# Replacing side chains in a minibinder against the head-to-tail stopper

The target was the head-to-tail stopper.

Target sequence: MFDQAFASIAVGFSDAFGGPFTEATANWPGVPVYDDGGSIVTPGVPAQYPCRAQFDAATQSMRLSEGFLETDVRVLVLSASLSVPLDTEAKIIVSDGMYSGTWALKSCGRDPAGVGYECRARRL

Starting binder sequence: MSKKEKLLLILKAMLFRLRMFKKLDKEEQEKKLKRAKDPETAKIYAKFADELEETFEELIKIVEEKYN

A model of the two together, with the target as the first chain:
């Protein structure tokens, strides 16, 4: 529940600096442990955490990255909205809108001030 | 989520978007500003980006330390 004054500032700020952060899910599918015979010793445990994400066009720096595809996007994830550290093993899941789908993280850099993560993502 | 936590989330979201904008090169910044709904207002916000960054940092500190 946001203060009306802050909501108005957020809208004006978004006009200058990009759209709002919306609900998403960070999903780690988990990694099983196998014995020498290929049988599962420890099953992988999936973990999902809510987060807030902003999707936007890839930056010029991302476009210069090795393996960049024209369909790659920039995803920002707020650290305060995610209860665990984000890494490239996670998939970002969005349920609605033009960015709906599951997105693999090709890179995941943390802002030096610790406010969030800047990621290059690819729709699966 | 508490009112304090919601306020901090808003402030940190604003700060992060501002920092990511400042990280863009000038050509990318200009393209983004031209696509704004009100480009002239957007240019004013961009002109004062350093002051805005400092303000949000200070507000976050105040909320973290003094909001009950």
């Amino acid at each position: 529940m946001f203060d009306q004054a802050f909501a108005s500032i957020a809208v004006g700020f978004s006009d200058a600096f990009g759209g709002p952060f919306t609900e998403a899910t960070a999903n780690w599918p988990g990694v099983p442990v196998y014995d020498d015979g290929g049988s599962i010793v420890t099953p992988g445990v999936p973990a999902q955490y809510p987060c807030r994400a902003q999707f936007d066009a890839a930056t010029q720096s991302m476009r210069l990255s090795e393996g960049f595809l024209e369909t790659d996007v920039r995803v920002l994830v707020l650290s305060a909205s995610l209860s665990v550290p984000l890494d490239t093993e996670a998939k970002i899941i969005v349920s609605d809108g033009m960015y709906s789908g599951t997105w693999a993280l090709k890179s995941c850099g943390r802002d030096p001030a610790g406010v969030g993560y800047e990621c290059r993502a690819r729709r699966l | 989520m508490s009112k304090k936590e919601k306020l901090l989330l808003i402030l940190k979201a604003m700060l992060f978007r501002l920092r990511m904008f400042k990280k863009l090169d000038k050509e990318e910044q200009e393209k983004k500003l031209k696509r704004a709904k009100d480009p002239e207002t957007a240019k004013i916000y961009a002109k004062f980006a350093d002051e805005l960054e400092e303000t949000f940092e200070e507000l976050i500190k105040i909320v973290e330390e003094k909001y009950n």

All structures and outcomes described here were computed predictions, not measurements.

## Round 1: Tryptophan in place of Ala13

Ala13, in the binder's first helix, lay against the target's Phe21 and Leu78. The tryptophan variant was built from the starting design and was predicted to be the weaker binder.

The indole met target Leu78 and Val115 but not Phe21, and binder Leu9 lost its contacts. The ring was probably too bulky for this spot.

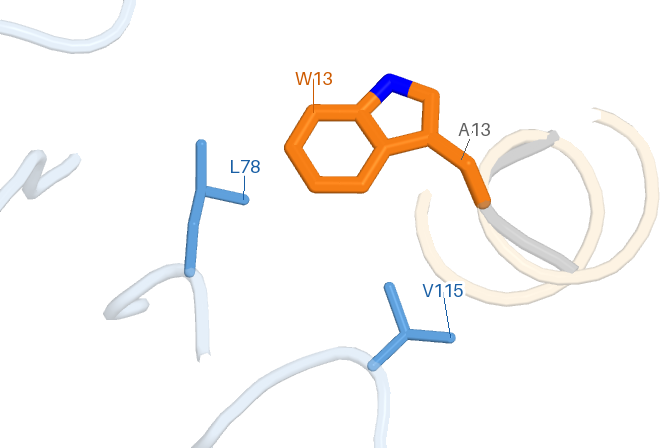
Tryptophan (orange) in place of Ala13 (gray, overlaid on the new pose), with target Leu78 and Val115 (blue). Each close-up shows one of several predicted models, with close polar atoms joined by dashes; some don't hold up in repeat predictions, and the text doesn't count them.

## Round 2: Isoleucine in place of Lys32

Lys32, in the binder's second helix, formed a salt bridge with target Asp56, close to the like-charged Arg74. With isoleucine there, affinity was expected to decrease.

Isoleucine only grazed target Ala16 and Phe17. The salt bridge was apparently worth more than any relief from repulsion.

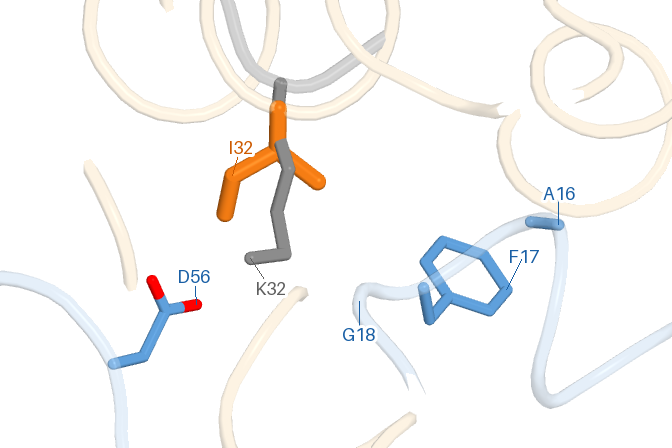
Isoleucine in place of Lys32, with target Ala16, Phe17 and Asp56.

## Round 3: Glutamate in place of Ala42

Ala42, in the binder's third helix, touched target Ala16. In the prediction, glutamate left the strength of the interaction about the same.

It hydrogen-bonded to target Ser14 and the backbone of Asp15, but brought its negative charge near that aspartate, while binder Arg17 lost its own bond to Ser14. Gains and costs may have cancelled.

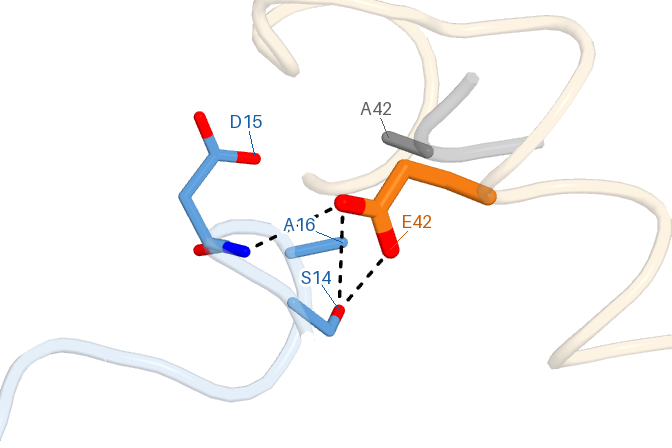
Glutamate in place of Ala42, with target Ser14, Asp15 and Ala16.

## Round 4: Serine in place of Ala36

Ala36, in a binder loop, rested on target Asp15. The serine variant was modelled as neither stronger nor weaker than the running best.

Serine hydrogen-bonded to the target backbone at Asp15 and Ala16, but binder Lys37 lost its backbone bond to Asp15, suggesting an even exchange.

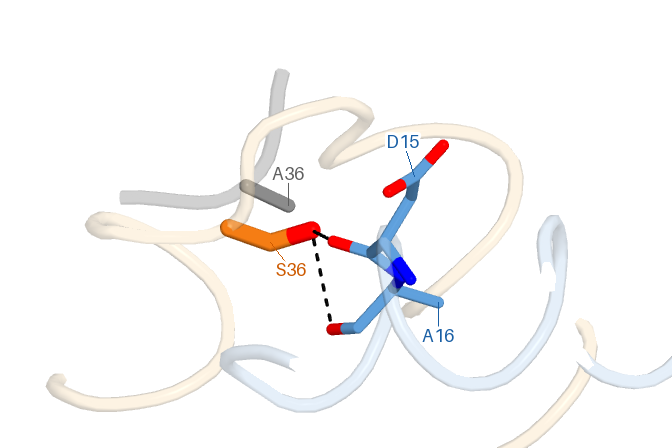
Serine in place of Ala36, with target Asp15 and Ala16.

## Round 5: Arginine in place of Thr41

Thr41, in the binder's third helix, had no consistent contact with the target. With arginine there, predicted affinity increased, and this design became the running best.

Arginine lay against target Gly12 and formed a salt bridge with Asp15. Its length and positive charge probably recruited a partner that threonine could not reach.

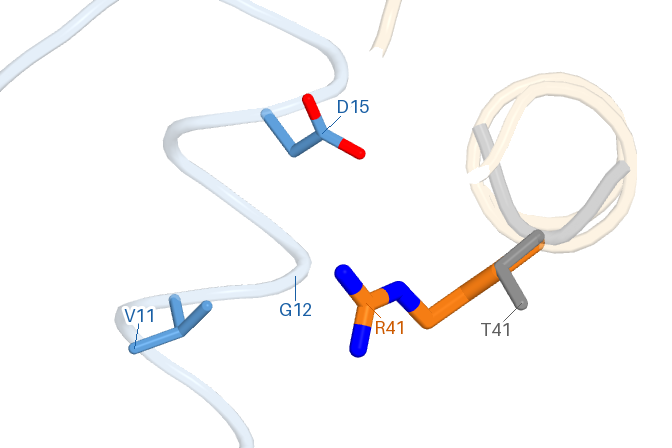
Arginine in place of Thr41, with target Val11, Gly12 and Asp15.

## Round 6: Alanine in place of Tyr45

Tyr45, a turn further along the binder's helix, covered target Gly12, Phe13, Ala16 and Phe17. Alanine greatly weakened the computed interaction.

It retained only target Gly12 and Phe17, and binder Arg41 lost its salt bridge. The broad ring likely both buried hydrophobic surface and held this helix in position.

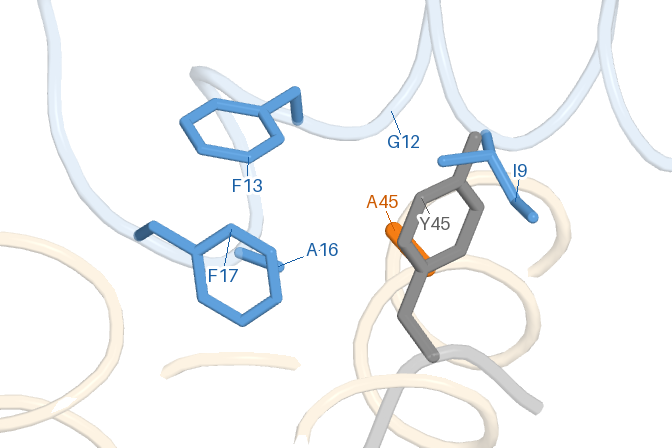
Alanine in place of Tyr45, with target Gly12, Phe13, Ala16 and Phe17.

## Round 7: Tyrosine in place of Lys37

The binder's loop residue Lys37 touched target Asp15 and hydrogen-bonded to it through its own backbone. The tyrosine variant was predicted to bind about as well as the running best.

The backbone bond survived, although the other contact went. A main-chain bond needs no particular side chain, which may explain the tolerance.

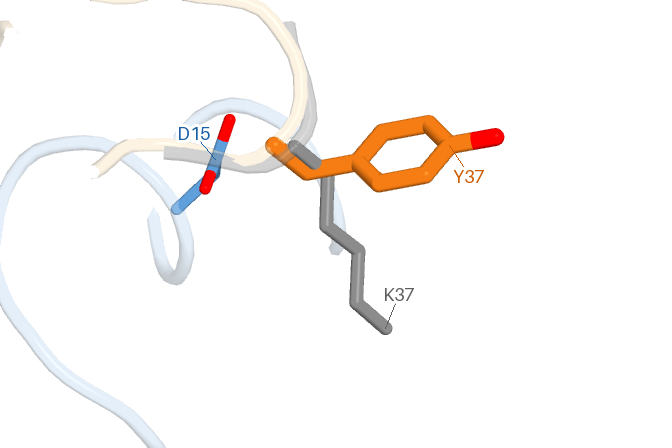
Tyrosine in place of Lys37, with target Asp15.

## Round 8: Glutamine in place of Arg17

Arg17, in the binder's first helix, touched target Phe13, Gly19 and Phe21, and hydrogen-bonded to Ser14 and the backbone of Gly18 and Gly19. With glutamine there, affinity was expected to rise, and the replacement joined Arg41 in the running best.

Glutamine settled against target Phe17 and Phe21 and hydrogen-bonded to Gln54, while binder Leu7, Ile10 and Leu11 reached target Phe6. A shorter, neutral side chain may have suited these aromatic surroundings while still offering a hydrogen bond.

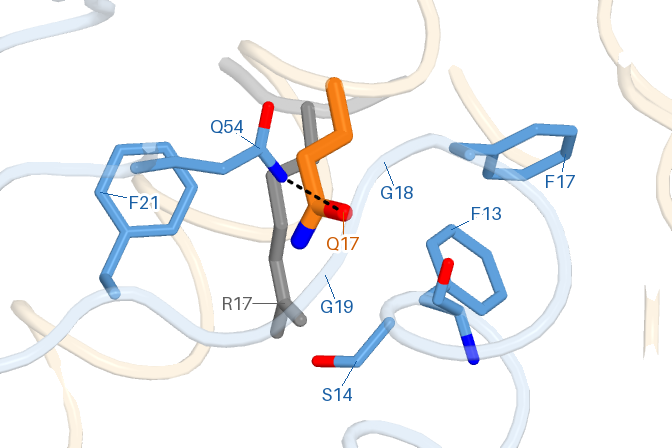
Glutamine in place of Arg17, with target Phe13, Ser14, Phe17, Phe21 and Gln54.

## Round 9: Leucine in place of Phe16

Next door, binder Phe16 sat against target Phe21, Leu76, Leu78, Val115, Gly116 and Tyr117. Leucine strengthened the modelled interaction and was carried forward with Gln17 and Arg41.

It kept target Phe21, Leu76, Leu78 and Gly116, while binder Gln17 gained target Phe13 and lost its bond to Gln54. Leucine may have fitted this hydrophobic patch more comfortably, though the contacts alone did not explain the gain.

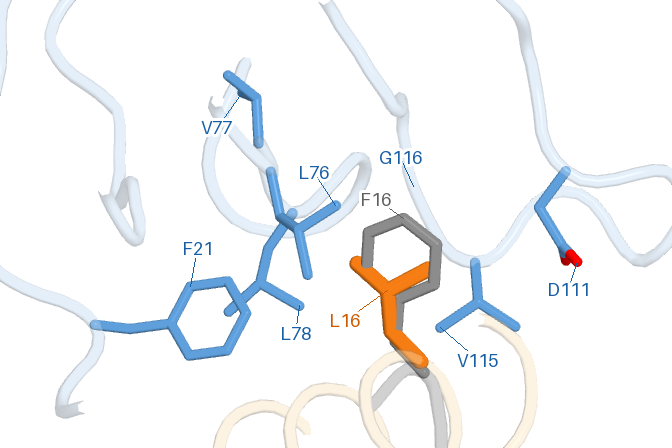
Leucine in place of Phe16, with target Phe21, Leu76, Leu78 and Gly116.

## Round 10: Asparagine in place of Phe21

The binder's own Phe21, late in the first helix, leaned on target Phe17. The asparagine variant was computed to be neither stronger nor weaker, and was not kept.

Asparagine still touched target Phe17, so an aromatic ring seemed dispensable here.

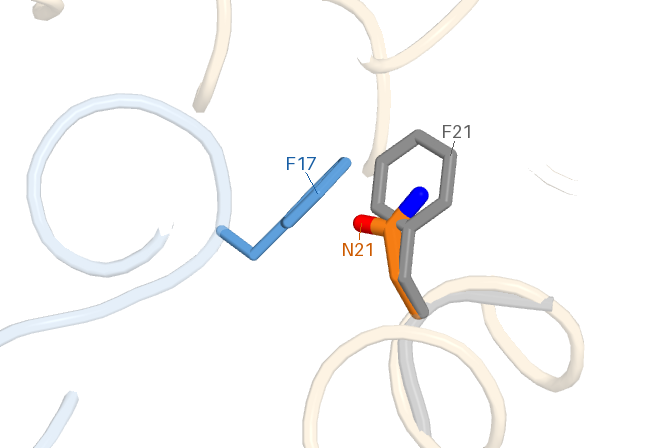
Asparagine in place of binder Phe21, with target Phe17.

## Round 11: Tyrosine in place of Ala42

Binder Ala42 still rested on target Ala16. With tyrosine there, predicted affinity fell sharply.

The ring touched target Ala16 and Phe17, but binder Leu18 and Lys32 both lost Phe17. Since flexible glutamate had been tolerated earlier, the trouble was perhaps rigid bulk displacing other contacts.

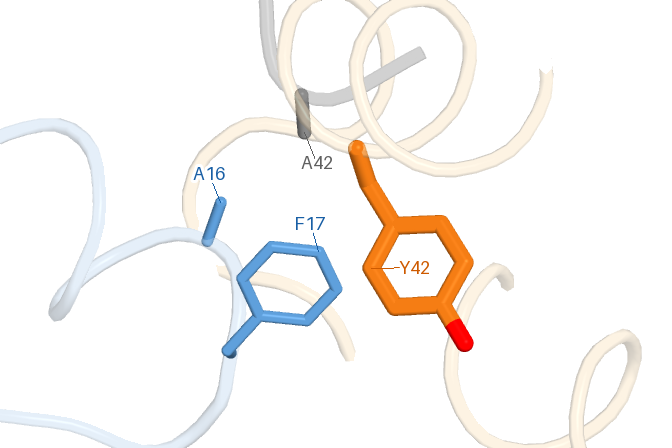
Tyrosine in place of Ala42, with target Ala16 and Phe17.

## Round 12: Glutamate in place of Met20

Met20, in the binder's first helix, lay across target Leu76 and Glu118. Glutamate severely weakened the predicted interaction.

It found no lasting contact, and the binder shifted on the target. A carboxylate was probably a poor match for both a hydrophobic leucine and another negative charge.

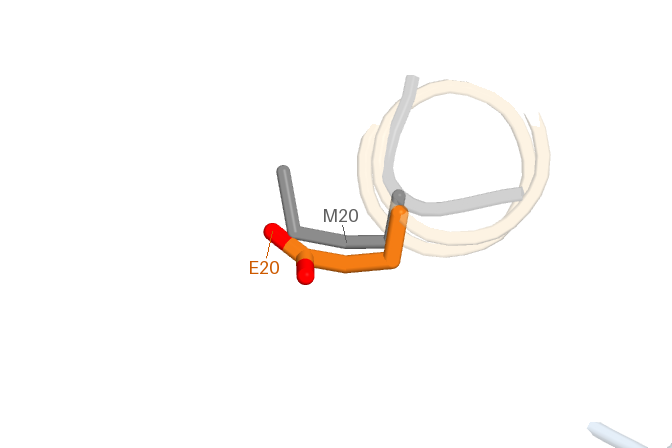
Glutamate in place of Met20, with the old binder overlaid on the new pose and no target residue near enough to draw.

## Round 13: Leucine in place of Ala13

Binder Ala13 remained tucked against target Phe21 and Leu78. The leucine variant was modelled as much the weaker binder.

Leucine merely brushed target Leu78 and Val115, and binder Leu16 came away from target Phe21 and Leu78. As with tryptophan, added volume seemed to stop the helix from seating closely.

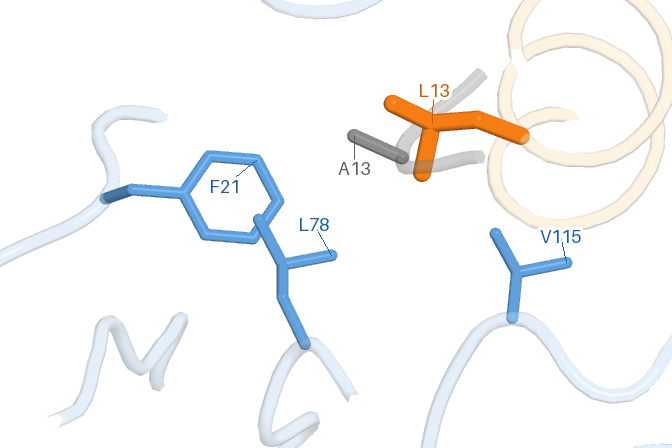
Leucine in place of Ala13, with target Phe21, Leu78 and Val115.

## Round 14: Glutamate in place of Leu18

Leu18, in the binder's first helix, contacted target Phe13 and Phe17. With glutamate there, affinity was expected to drop.

Glutamate touched the same rings, but burying a charge against them likely cost favorable interactions with water. Binder Arg41 also lost its salt bridge.

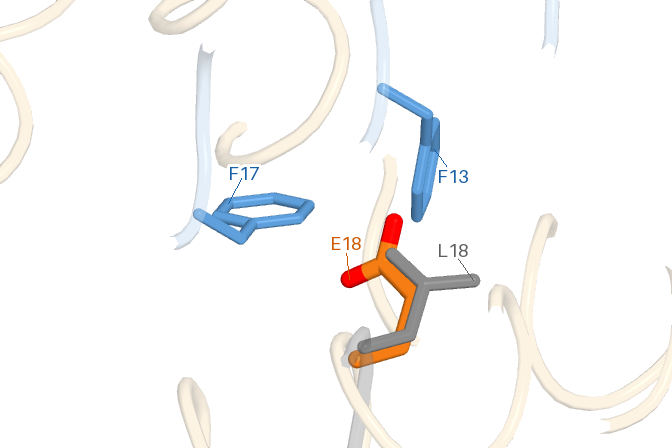
Glutamate in place of Leu18, with target Phe13 and Phe17.

## Round 15: Asparagine in place of Met20

In the running best, Met20 still spanned target Leu76 and Glu118. Asparagine weakened the computed interaction by a wide margin.

Like glutamate, it made no stable contact. Because asparagine is neutral, charge alone could not explain both results; the shared problem was probably the loss of methionine's long, nonpolar chain.

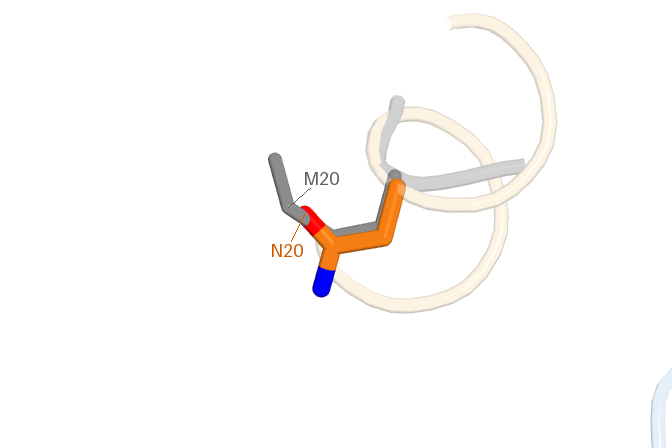
Asparagine in place of Met20, with the old binder overlaid on the new pose and no target residue within drawing range.

## Round 16: Valine in place of Gln17

Binder Gln17 now touched target Phe13, Phe17 and Phe21 and hydrogen-bonded to the backbone of Gly19. The valine variant was predicted to bind far more weakly.

Valine kept the aromatic contacts but could not make the bond. Arginine and glutamine had both supplied hydrogen bonds, so a polar tip likely mattered. Valine's branching near the backbone also tends to suit helices poorly.

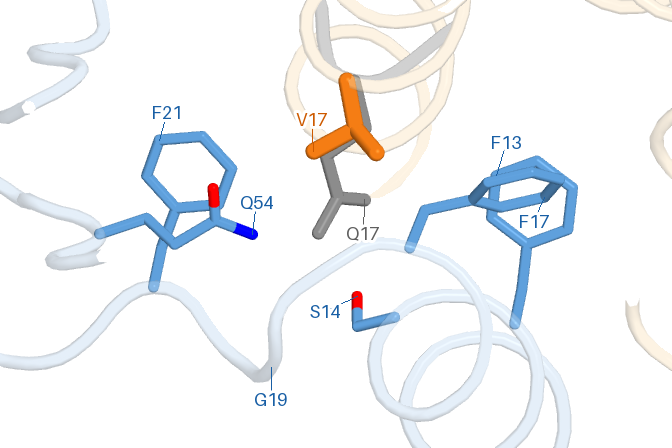
Valine in place of Gln17, with target Phe13, Phe17, Gly19 and Phe21.

## Round 17: Threonine in place of Arg41

Binder Arg41 lay on target Gly12 and paired with Asp15. With the original threonine restored, modelled affinity decreased.

Threonine again had no steady partner, supporting the inference that arginine's reach and charge accounted for its benefit.

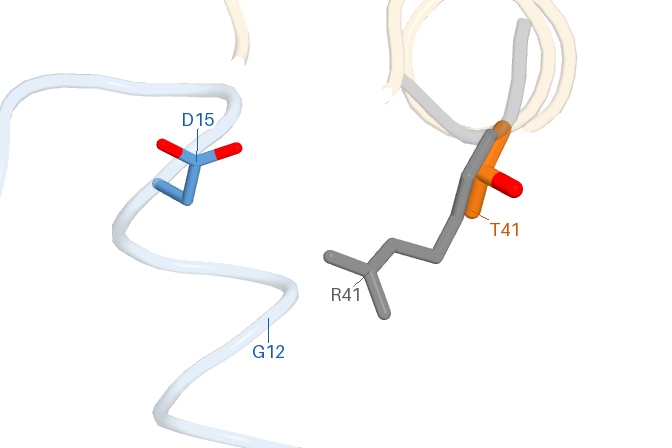
Threonine in place of Arg41, with target Gly12 and Asp15.

## Round 18: Valine in place of Leu9

Leu9, early in the binder's first helix, met target Ala80 and Ser81. Valine greatly weakened the predicted interaction.

It only skimmed target Leu78 and Ala80. Though hydrophobic, it was probably too short to fill the space.

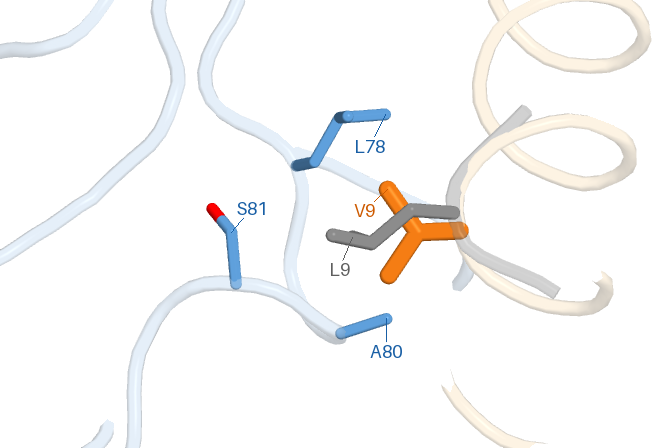
Valine in place of Leu9, with target Leu78, Ala80 and Ser81.

## Round 19: Lysine in place of Leu9

Binder Leu9, still against target Ala80 and Ser81, was next replaced with lysine. This variant was computed to be a far weaker binder than the running best.

Lysine reached target Leu78 and Ala80 but, like valine, missed Ser81. Length alone did not appear sufficient, and the site probably favored leucine's shape and lack of charge.

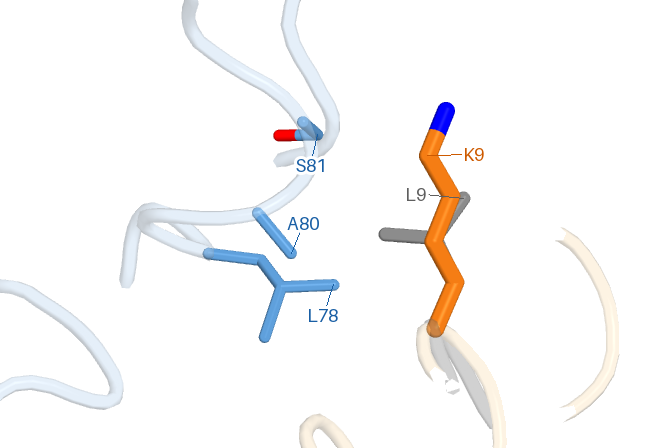
Lysine in place of Leu9, with target Leu78, Ala80 and Ser81.

## The best design and what the target wanted

The best design carried leucine in place of Phe16, glutamine in place of Arg17 and arginine in place of Thr41. Its interface was modelled with confidence, and its predicted binding was far better than the starting design's.

Final sequence: MSKKEKLLLILKAMLLQLRMFKKLDKEEQEKKLKRAKDPERAKIYAKFADELEETFEELIKIVEEKYN

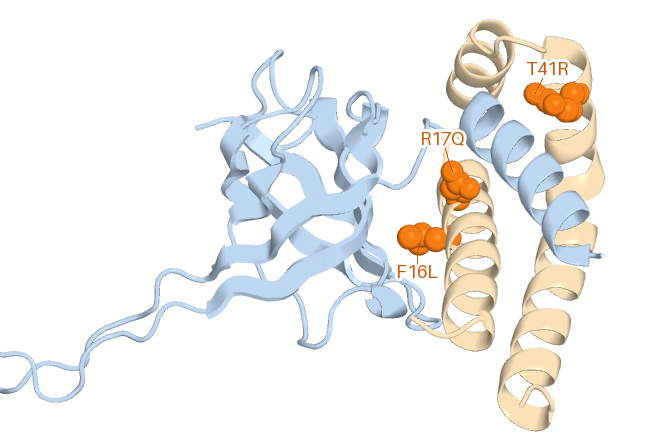
The final complex, with the target pale blue, the binder pale orange and the replaced side chains as orange spheres.

Along the binder's first helix, the predictions favored closely fitted nonpolar side chains: leucine at 9, a small alanine at 13, leucine at 16 and methionine at 20, facing the target surface around Phe21, Leu76, Leu78 and Ala80. Against target Phe13 and Phe17, they favored a hydrophobic leucine at binder position 18, a broad tyrosine at 45 and a neutral, hydrogen-bonding glutamine at 17. Positive charges at binder positions 32 and 41 suited target Asp56 and Asp15, respectively.

Binder positions 21, 36 and 37 each tolerated the replacement tried. The predictions argued against added bulk at 13, a large ring at 42, short or charged side chains at 9, negative charge at 18, polar residues at 20, valine at 17, and removal of the ring at 45 or the salt bridges at 32 and 41.